The binder, an antibody Fv, covers a mostly helical, charge-rich surface of a RiboL-PSP-HEPN domain-containing protein from Alphaproteobacteria. All structures and outcomes here come from computation rather than measurement.

Target: MGRPELVPHLERIDILSQEMQKHIPISLKGVSDFRADLAGLLVVTIVASYESCVKETLISYSFKQSSKFSEYVGRRYDKLNSKIAVNDLCRYCNDFEPSARTKFNNNRKKRKDRINNSLGQDIEKKYQQILDWRHDFAHKALRNTTIEEAIEFHRYAKHVLFAFYDSFNSP

Starting binder: VH: EVQLQQSGAELVRAGSSVKMSCKASGYTFTIYYMNWVKQRPGQGLEWIGYITPSSGYTKYNEKFKGKTTLTVDKSSSTAYMQLRSLTSEDSAVYFCAREAIGGSARSLAYWGQGTTLTVSS VL: DISMTQGTSSLSARLGDRVTISCRASQDILDELNWYQQKPDGTVSLLIYYAQVLKSGVPSRFSGSGSGTDYSLTISTLEQEDIATYFCQQTLDSLWTFGGGTKLEIK

A model of the two together, with the target as the first chain:
Amino acid sequence: MGRPELVPHLERIDILSQEMQKHIPISLKGVSDFRADLAGLLVVTIVASYESCVKETLISYSFKQSSKFSEYVGRRYDKLNSKIAVNDLCRYCNDFEPSARTKFNNNRKKRKDRINNSLGQDIEKKYQQILDWRHDFAHKALRNTTIEEAIEFHRYAKHVLFAFYDSFNSP
Amino acid sequence: EVQLQQSGAELVRAGSSVKMSCKASGYTFTIYYMNWVKQRPGQGLEWIGYITPSSGYTKYNEKFKGKTTLTVDKSSSTAYMQLRSLTSEDSAVYFCAREAIGGSARSLAYWGQGTTLTVSS
Amino acid sequence: DISMTQGTSSLSARLGDRVTISCRASQDILDELNWYQQKPDGTVSLLIYYAQVLKSGVPSRFSGSGSGTDYSLTISTLEQEDIATYFCQQTLDSLWTFGGGTKLEIK
């Protein structure tokens, strides 16, 4: 019923955000540049955890087929290099199981529509924005978000990963 | 240790106003949302709204807009809820509750002990 | 608005029994469901968040399950201290709503 392979990676994000906010709260004076750097580092961690979630999804699916297949998948997908955009995830679905692509499209639409209707938020835009922030921070030294904004976007963006996981690991 | 100490029971007349408090300790008051929840006798729980202590931003359940005002005093780490134009429908236990984490999951992990409000005619 | 229904308002069970408490949402809530325990003295505690994640310090005899609109809280081996009222809550919609509660008593 849950997604146990994803839990440690997602919990790491929440713990890091909590520790940053506990020790360097927004109300603390004289630390705005440091908080901006922390936000960039949080986004790097979020994207690394998302890569791990994508890997775990593919490894979990492949292990159900055979242990040797899962070992191959572990080596083949060891380094995703931030190639985890929705289009990349669609490609991985096609590579593994064509029916997973159809499930992924349906699962994304269901979650996108529900969250948009309830909260006015677009999970796919939030997902891509996190990837763009990580790229800008890592390659351009741009600090375009806050700790609070990054964790808020993660709340919505993680549903893309749930849709991807469920495409392989749900009836 | 996170603690939320609420003010004592109130007995008030219909038509008046009341202001109750929730004093927070054991954490940085300004970085977590403070929520308020109503429980009428023998009934379930009803979410009233939250306040963001750092900015004073509030979000209300529409049912409680106009009835309720949420405020904070950052210097004393205290959240307040004022109820106005009291009726017997307002007789309830009122809880403050802090959200679990500054993370992606939203839950009310820490609750005050509740403040009992009795509105007499 | 998303309404939350706990179809059983009161439940009696024996010590050691497996107890399951149900909660239904009027719409898909995408696992954004919490479980709370209210002891007879009025004290409220979070047990489970995000449908299945056990809060730190909560005994392992508690578990959450379900998806979509149908969710359950299970106590694998009922103990005396589990006498309480249990509430579900959804957090998907901006208007958070609770179920009506299920009062658990020992036979």

Numbering is sequential along each chain. Binder residues are marked heavy or light, and unmarked residues are the target's. Each mutant is built on, and compared with, the best design so far, called the reference.

## Mutant 1

Heavy G103 in CDR-H3 grazes D14 and I151, and light D31 in CDR-L1 forms a salt bridge with R3. Are heavy G103→D and light D31→G cause for concern?

Result: Yes, predicted binding is far worse, and no reliable pose emerges. Adding a carboxylate near D14 and removing the partner of R3 could each be costly.

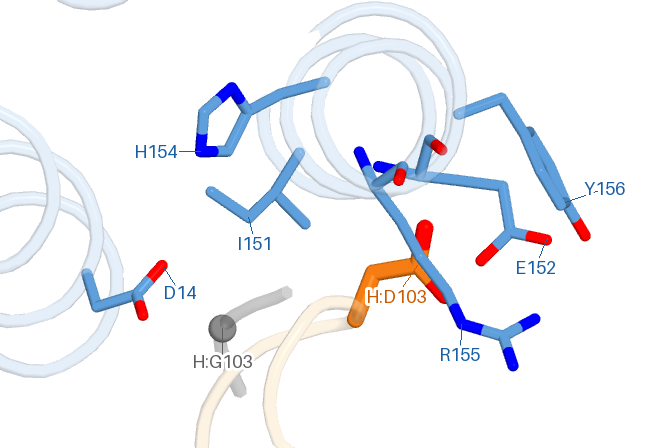
Heavy G103→D, overlaid on the earlier pose near D14 and I151, with the old side chain gray, the new one orange and target residues blue. The close-ups each come from a single predicted structure, whose polar contacts are dashed; only those that persist from model to model count as bonds in the text.

## Mutant 2

Heavy I31 brushes Q21, K22 and P25, heavy I101 rests against Q18, and light K55 has no steady contact. Do heavy I31→V, heavy I101→G and light K55→Q improve or worsen predicted binding?

Result: They worsen it greatly. The complex cannot be modelled confidently, leaving the cause unclear.

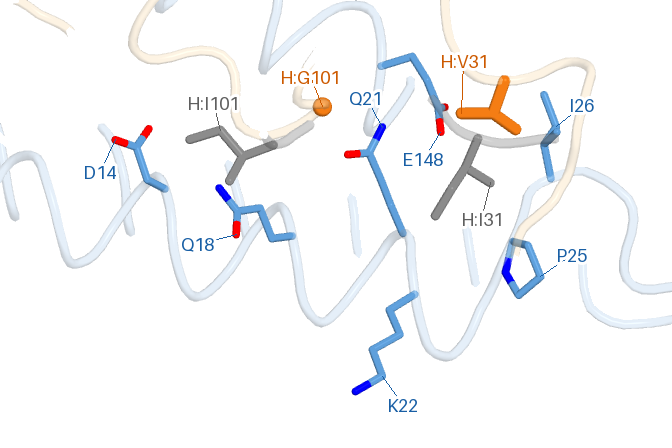
Heavy I31→V and I101→G beside Q18, Q21 and K22.

## Mutant 3

Heavy I31 skims Q21, K22 and P25, while light T91 makes no lasting contact. Following heavy I31→L and light T91→Y, how does the binder compare?

Result: It is predicted to bind far worse. Heavy L31 settles against those same residues and light Y91 gains a backbone hydrogen bond to R155, although heavy S104 stops packing against K158. These contacts do not explain so large a drop.

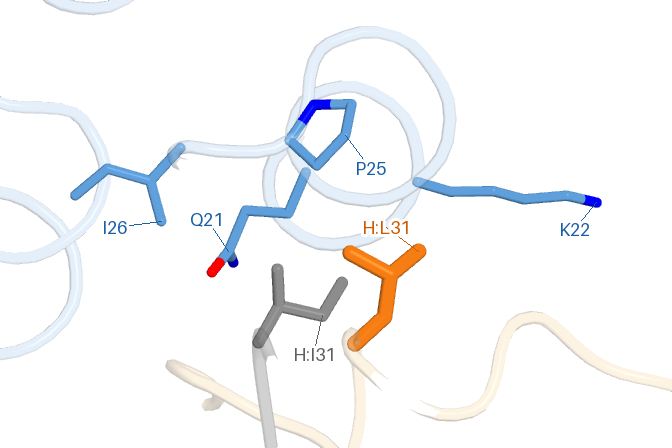
Heavy I31→L beside Q21, K22 and P25.

## Mutant 4

Heavy G102 hydrogen-bonds through its backbone to S17, heavy S104 hydrogen-bonds to D14 and K158, and light Y50 lies against K158 and F162. With heavy G102→T, heavy S104→T and light Y50→W, would binding strengthen?

Result: Yes, it is predicted to, and this becomes the reference. Heavy T102 meets D14. Heavy T104 lies against L10 and hydrogen-bonds to its backbone, D14 and H154. Light W50 extends to V7 and L10, while light E32 pairs with K158 and light Y49 bonds to E11. Threonine's methyl and tryptophan's larger ring plausibly cover more hydrophobic surface, though no replacement is isolated.

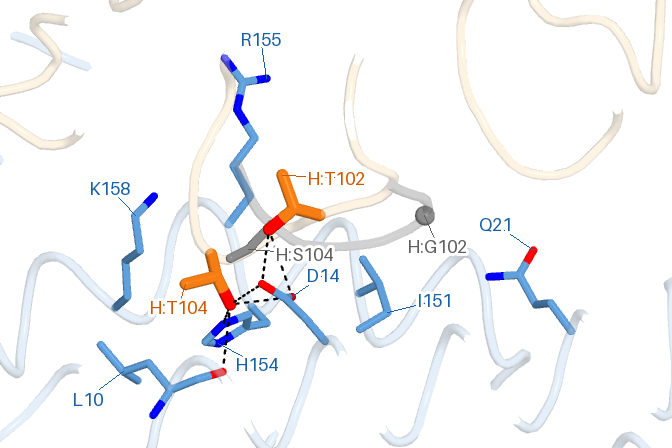
Heavy S104→T and G102→T near L10, D14 and H154.

## Mutant 5

Heavy Y32 hydrogen-bonds to Q18, light L30 nestles among R111, R114, I115 and H159, and light D31 pairs with R3 and R111. Is binding enhanced by heavy Y32→F, light L30→V and light D31→Y?

Result: No, predicted binding is greatly diminished, without a dependable pose. Valine may underfill the leucine's site, and tyrosine cannot form aspartate's salt bridges.

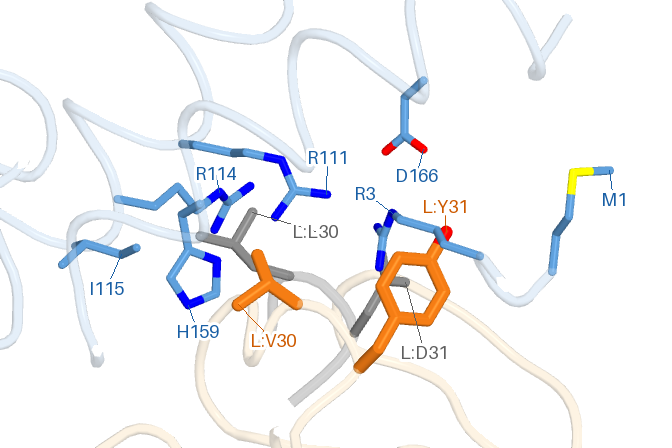
Light L30→V and D31→Y near R3, R111 and I115.

## Mutant 6

Heavy I101 now only grazes Q18 and Q21, and light L33 has no steady contact. Are heavy I101→G and light L33→F an upgrade?

Result: Yes, a predicted upgrade, and both carry forward. Heavy G101 makes a backbone hydrogen bond to Q18, while light F33 stays off the target. Glycine may let the loop settle differently, but it also appears in mutant 2, so context seems to matter.

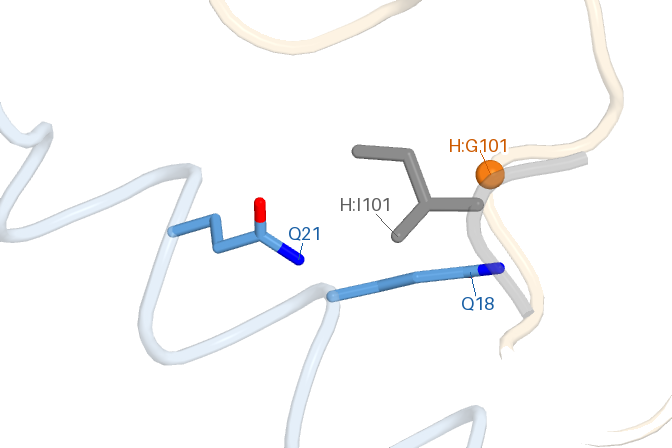
Heavy I101→G beside Q18 and Q21.

## Mutant 7

Heavy T102 touches D14, light L30 occupies its site by I115, and light Q52 hydrogen-bonds to the backbone of G2 and R3. Should heavy T102→Y, light L30→D and light Q52→E raise any worry?

Result: Yes, predicted binding worsens sharply, and the pose is uncertain. Despite nearby arginines, light position 30 may need nonpolar bulk more than negative charge. The other replacements could also contribute.

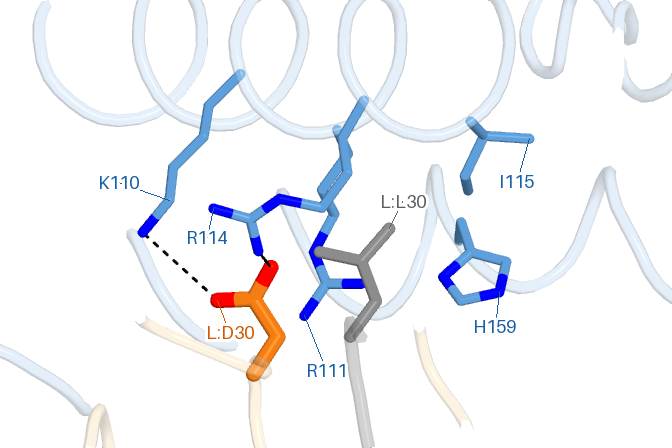
Light L30→D among R111, R114, I115 and H159.

## Mutant 8

Heavy I31 contacts Q21 and K22, heavy Y32 now just brushes Q18, and light Q52 sits by G2 and R3. Do heavy I31→V, heavy Y32→F and light Q52→Y help or hurt?

Result: They improve predicted binding, making this the reference. Heavy V31 and F32 both press against Q18. Light Y52 covers M1 and G2 while bonding to the R3 backbone. Closer packing may explain the gain. Both heavy replacements appear in earlier losing mutants, so a group's outcome does not settle each member's worth.

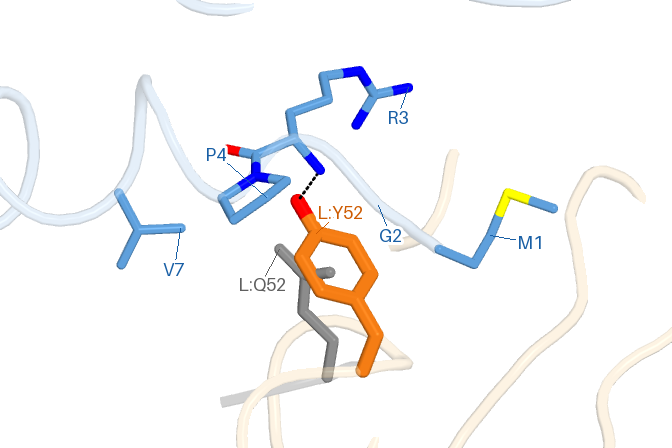
Light Q52→Y beside M1, G2 and R3.

## Mutant 9

Heavy G101 skims Q18, heavy G103 lies near D14, I151 and H154, and light Y49 in the framework hydrogen-bonds to E11. Following heavy G101→L, heavy G103→D and light Y49→D, how does binding compare?

Result: It is predicted to be far worse, with no trustworthy pose. The new aspartates may repel D14 and E11, and replacing the glycines could crowd the loop.

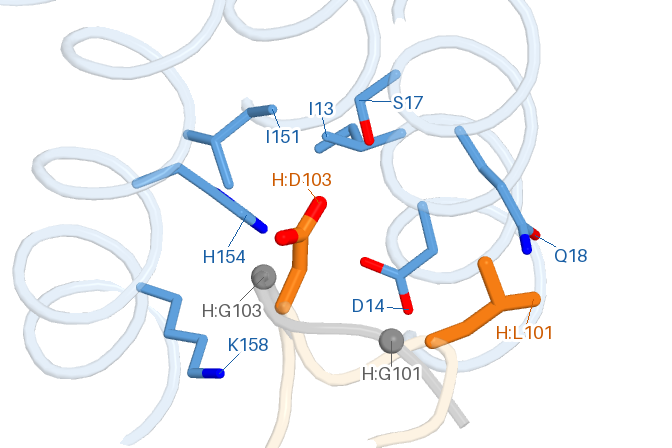
Heavy G103→D and G101→L near D14, Q18 and H154.

## Mutant 10

Heavy S54 grazes I26, heavy T102 grazes I151 and R155, and heavy A105 grazes D14. Would heavy S54→M, T102→A and A105→R strengthen binding?

Result: No, it is predicted to weaken. Heavy M54 reaches P25, heavy A102 remains peripheral, and heavy R105 forms salt bridges with E11 and D14. However, heavy T104 loses hydrogen bonds to L10, H154 and K158, which may outweigh the new charge pairs.

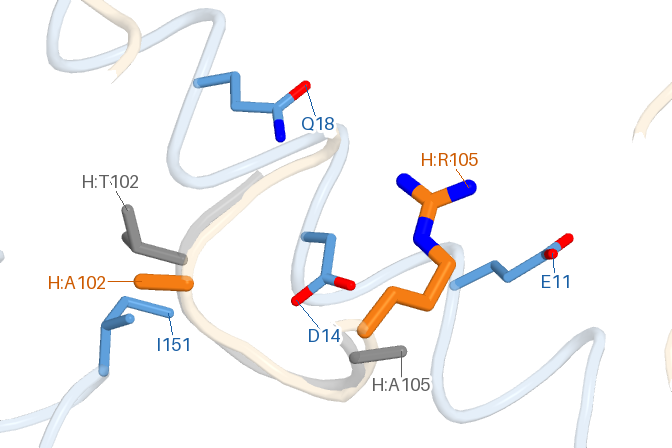
Heavy A105→R and T102→A near E11, D14 and I151.

## Mutant 11

Light D28 makes a backbone hydrogen bond to R114, light Y49 bonds to E11, and light S94 brushes L119. Do light D28→S, Y49→A and S94→A enhance binding?

Result: No, predicted binding is diminished. Light S28 and A94 preserve their contacts, but light A49 cannot bond to E11. Light W50 also loses V7, and heavy T104 its bond to L10, suggesting that the tyrosine helps support this region.

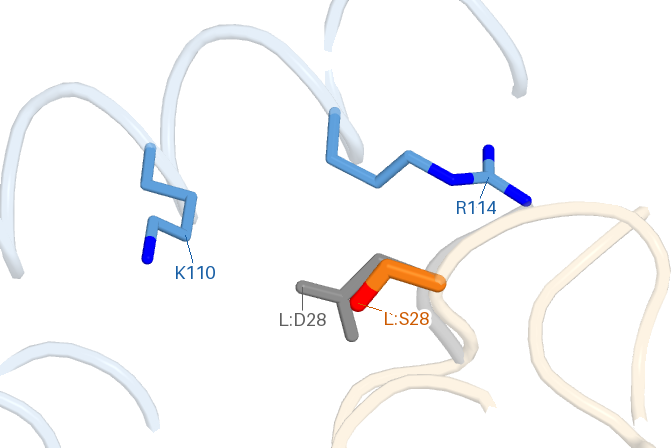
Light D28→S beside K110 and R114.

## Mutant 12

Heavy T28 rests against K22, while light D28 and L92 both contact R114. Are heavy T28→M, light D28→R and light L92→V an upgrade?

Result: No, a large predicted downgrade. Heavy M28 keeps its contact and light R28 keeps the backbone bond, but the arginine sits near K110, and light V92 scarcely reaches R114. Charge repulsion and looser packing are likely causes.

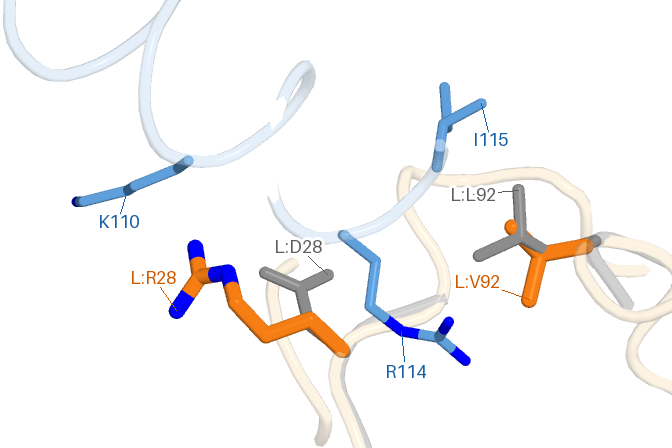
Light L92→V and D28→R near K110 and R114.

## Mutant 13

Heavy S54 skims I26, light L30 sits between R111 and H159, and light Y52 covers M1 and G2. Are heavy S54→Y, light L30→Y and light Y52→R grounds for worry?

Result: Yes, predicted binding falls steeply, and no convincing pose is found. Tyrosine may overfill the leucine's site, and arginine would bring positive charge near R3.

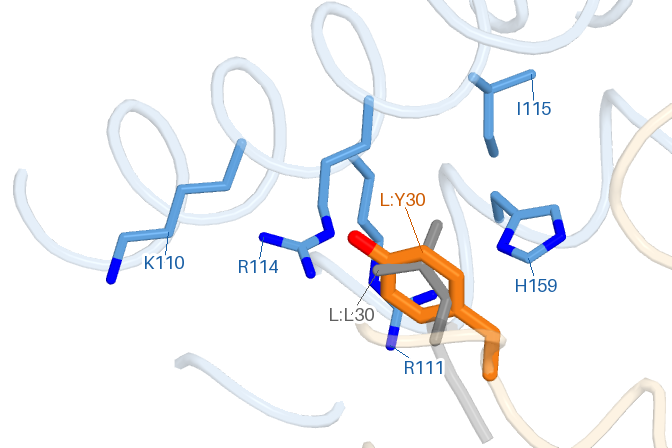
Light L30→Y among R111, R114, I115 and H159.

## Mutant 14

Heavy T104 bonds to L10, D14, H154 and K158, heavy R106 lies near the similarly charged R155, and light D28 bonds to R114. Do heavy T104→D, heavy R106→L and light D28→I improve or worsen predicted binding?

Result: They worsen it greatly, and the pose shifts. Heavy D104 only grazes K158, while heavy L106 and light I28 lose steady contact. Repulsion from D14 plausibly breaks up the threonine's network, outweighing any relief near R155.

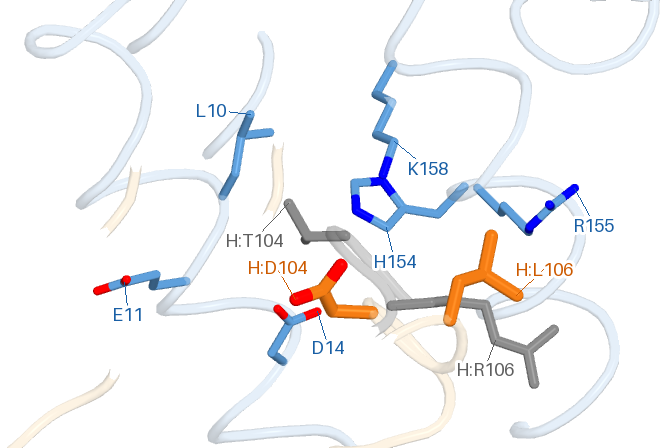
Heavy T104→D and R106→L near D14, H154 and R155.

## Mutant 15

Heavy S54 brushes I26, light E32 engages K158 and H159, and light D93 engages R114 and S118. Following heavy S54→R, light E32→F and light D93→Y, how does the binder fare?

Result: It is predicted to bind far worse, in a different pose. Light F32 lies against I115, L119 and Y156, light Y93 hardly reaches R114, and heavy R54 has no steady contact. The lost salt bridges probably help orient the binder.

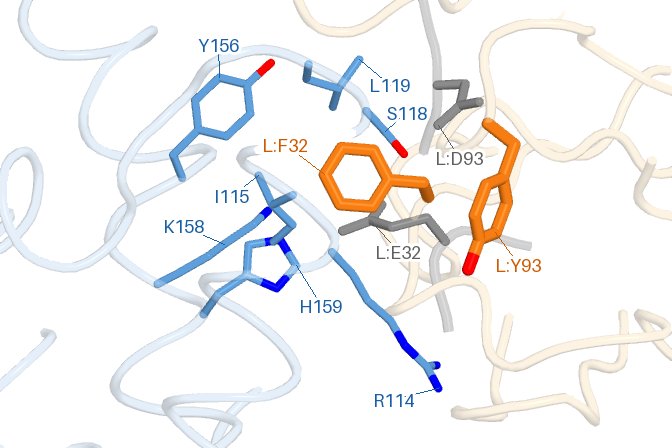
Light E32→F and D93→Y near R114, K158 and H159.

## What the target wants

Mutant 8 is best overall, with a confident modelled interface and far better predicted binding than the start. It carries heavy I31→V, Y32→F, I101→G, G102→T and S104→T, plus light L33→F, Y50→W and Q52→Y.

Final binder: VH: EVQLQQSGAELVRAGSSVKMSCKASGYTFTVFYMNWVKQRPGQGLEWIGYITPSSGYTKYNEKFKGKTTLTVDKSSSTAYMQLRSLTSEDSAVYFCAREAGTGTARSLAYWGQGTTLTVSS VL: DISMTQGTSSLSARLGDRVTISCRASQDILDEFNWYQQKPDGTVSLLIYWAYVLKSGVPSRFSGSGSGTDYSLTISTLEQEDIATYFCQQTLDSLWTFGGGTKLEIK

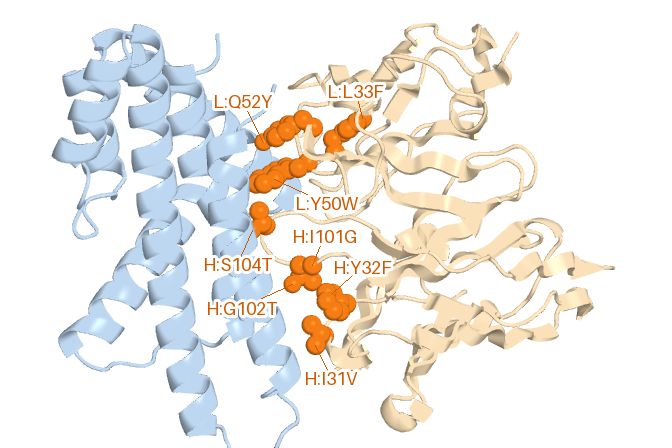
The final complex, with the target pale blue, the binder pale orange and changed side chains as orange spheres.

Every mutant combines replacements, so individual preferences remain inferences. In CDR-H3, the predictions favor a small hydroxyl-bearing side chain at heavy 104, with threonine linking L10, D14 and H154, and glycines at heavy 101 and 103. Nonpolar heavy V31 and F32 suit the surface around Q18.

They also favor light-chain aromatics: Y49 bonding to E11, W50 covering V7, L10 and F162, and Y52 against the target's N-terminus. Leucine suits light 30 and 92 around R114, while acidic light D31, E32 and D93 complement R3, K158 and R114, respectively.

The predictions argue against aspartate near D14 or E11, arginine near K110 or R3, resizing light L30, and trading the light chain's salt bridges for aromatic bulk.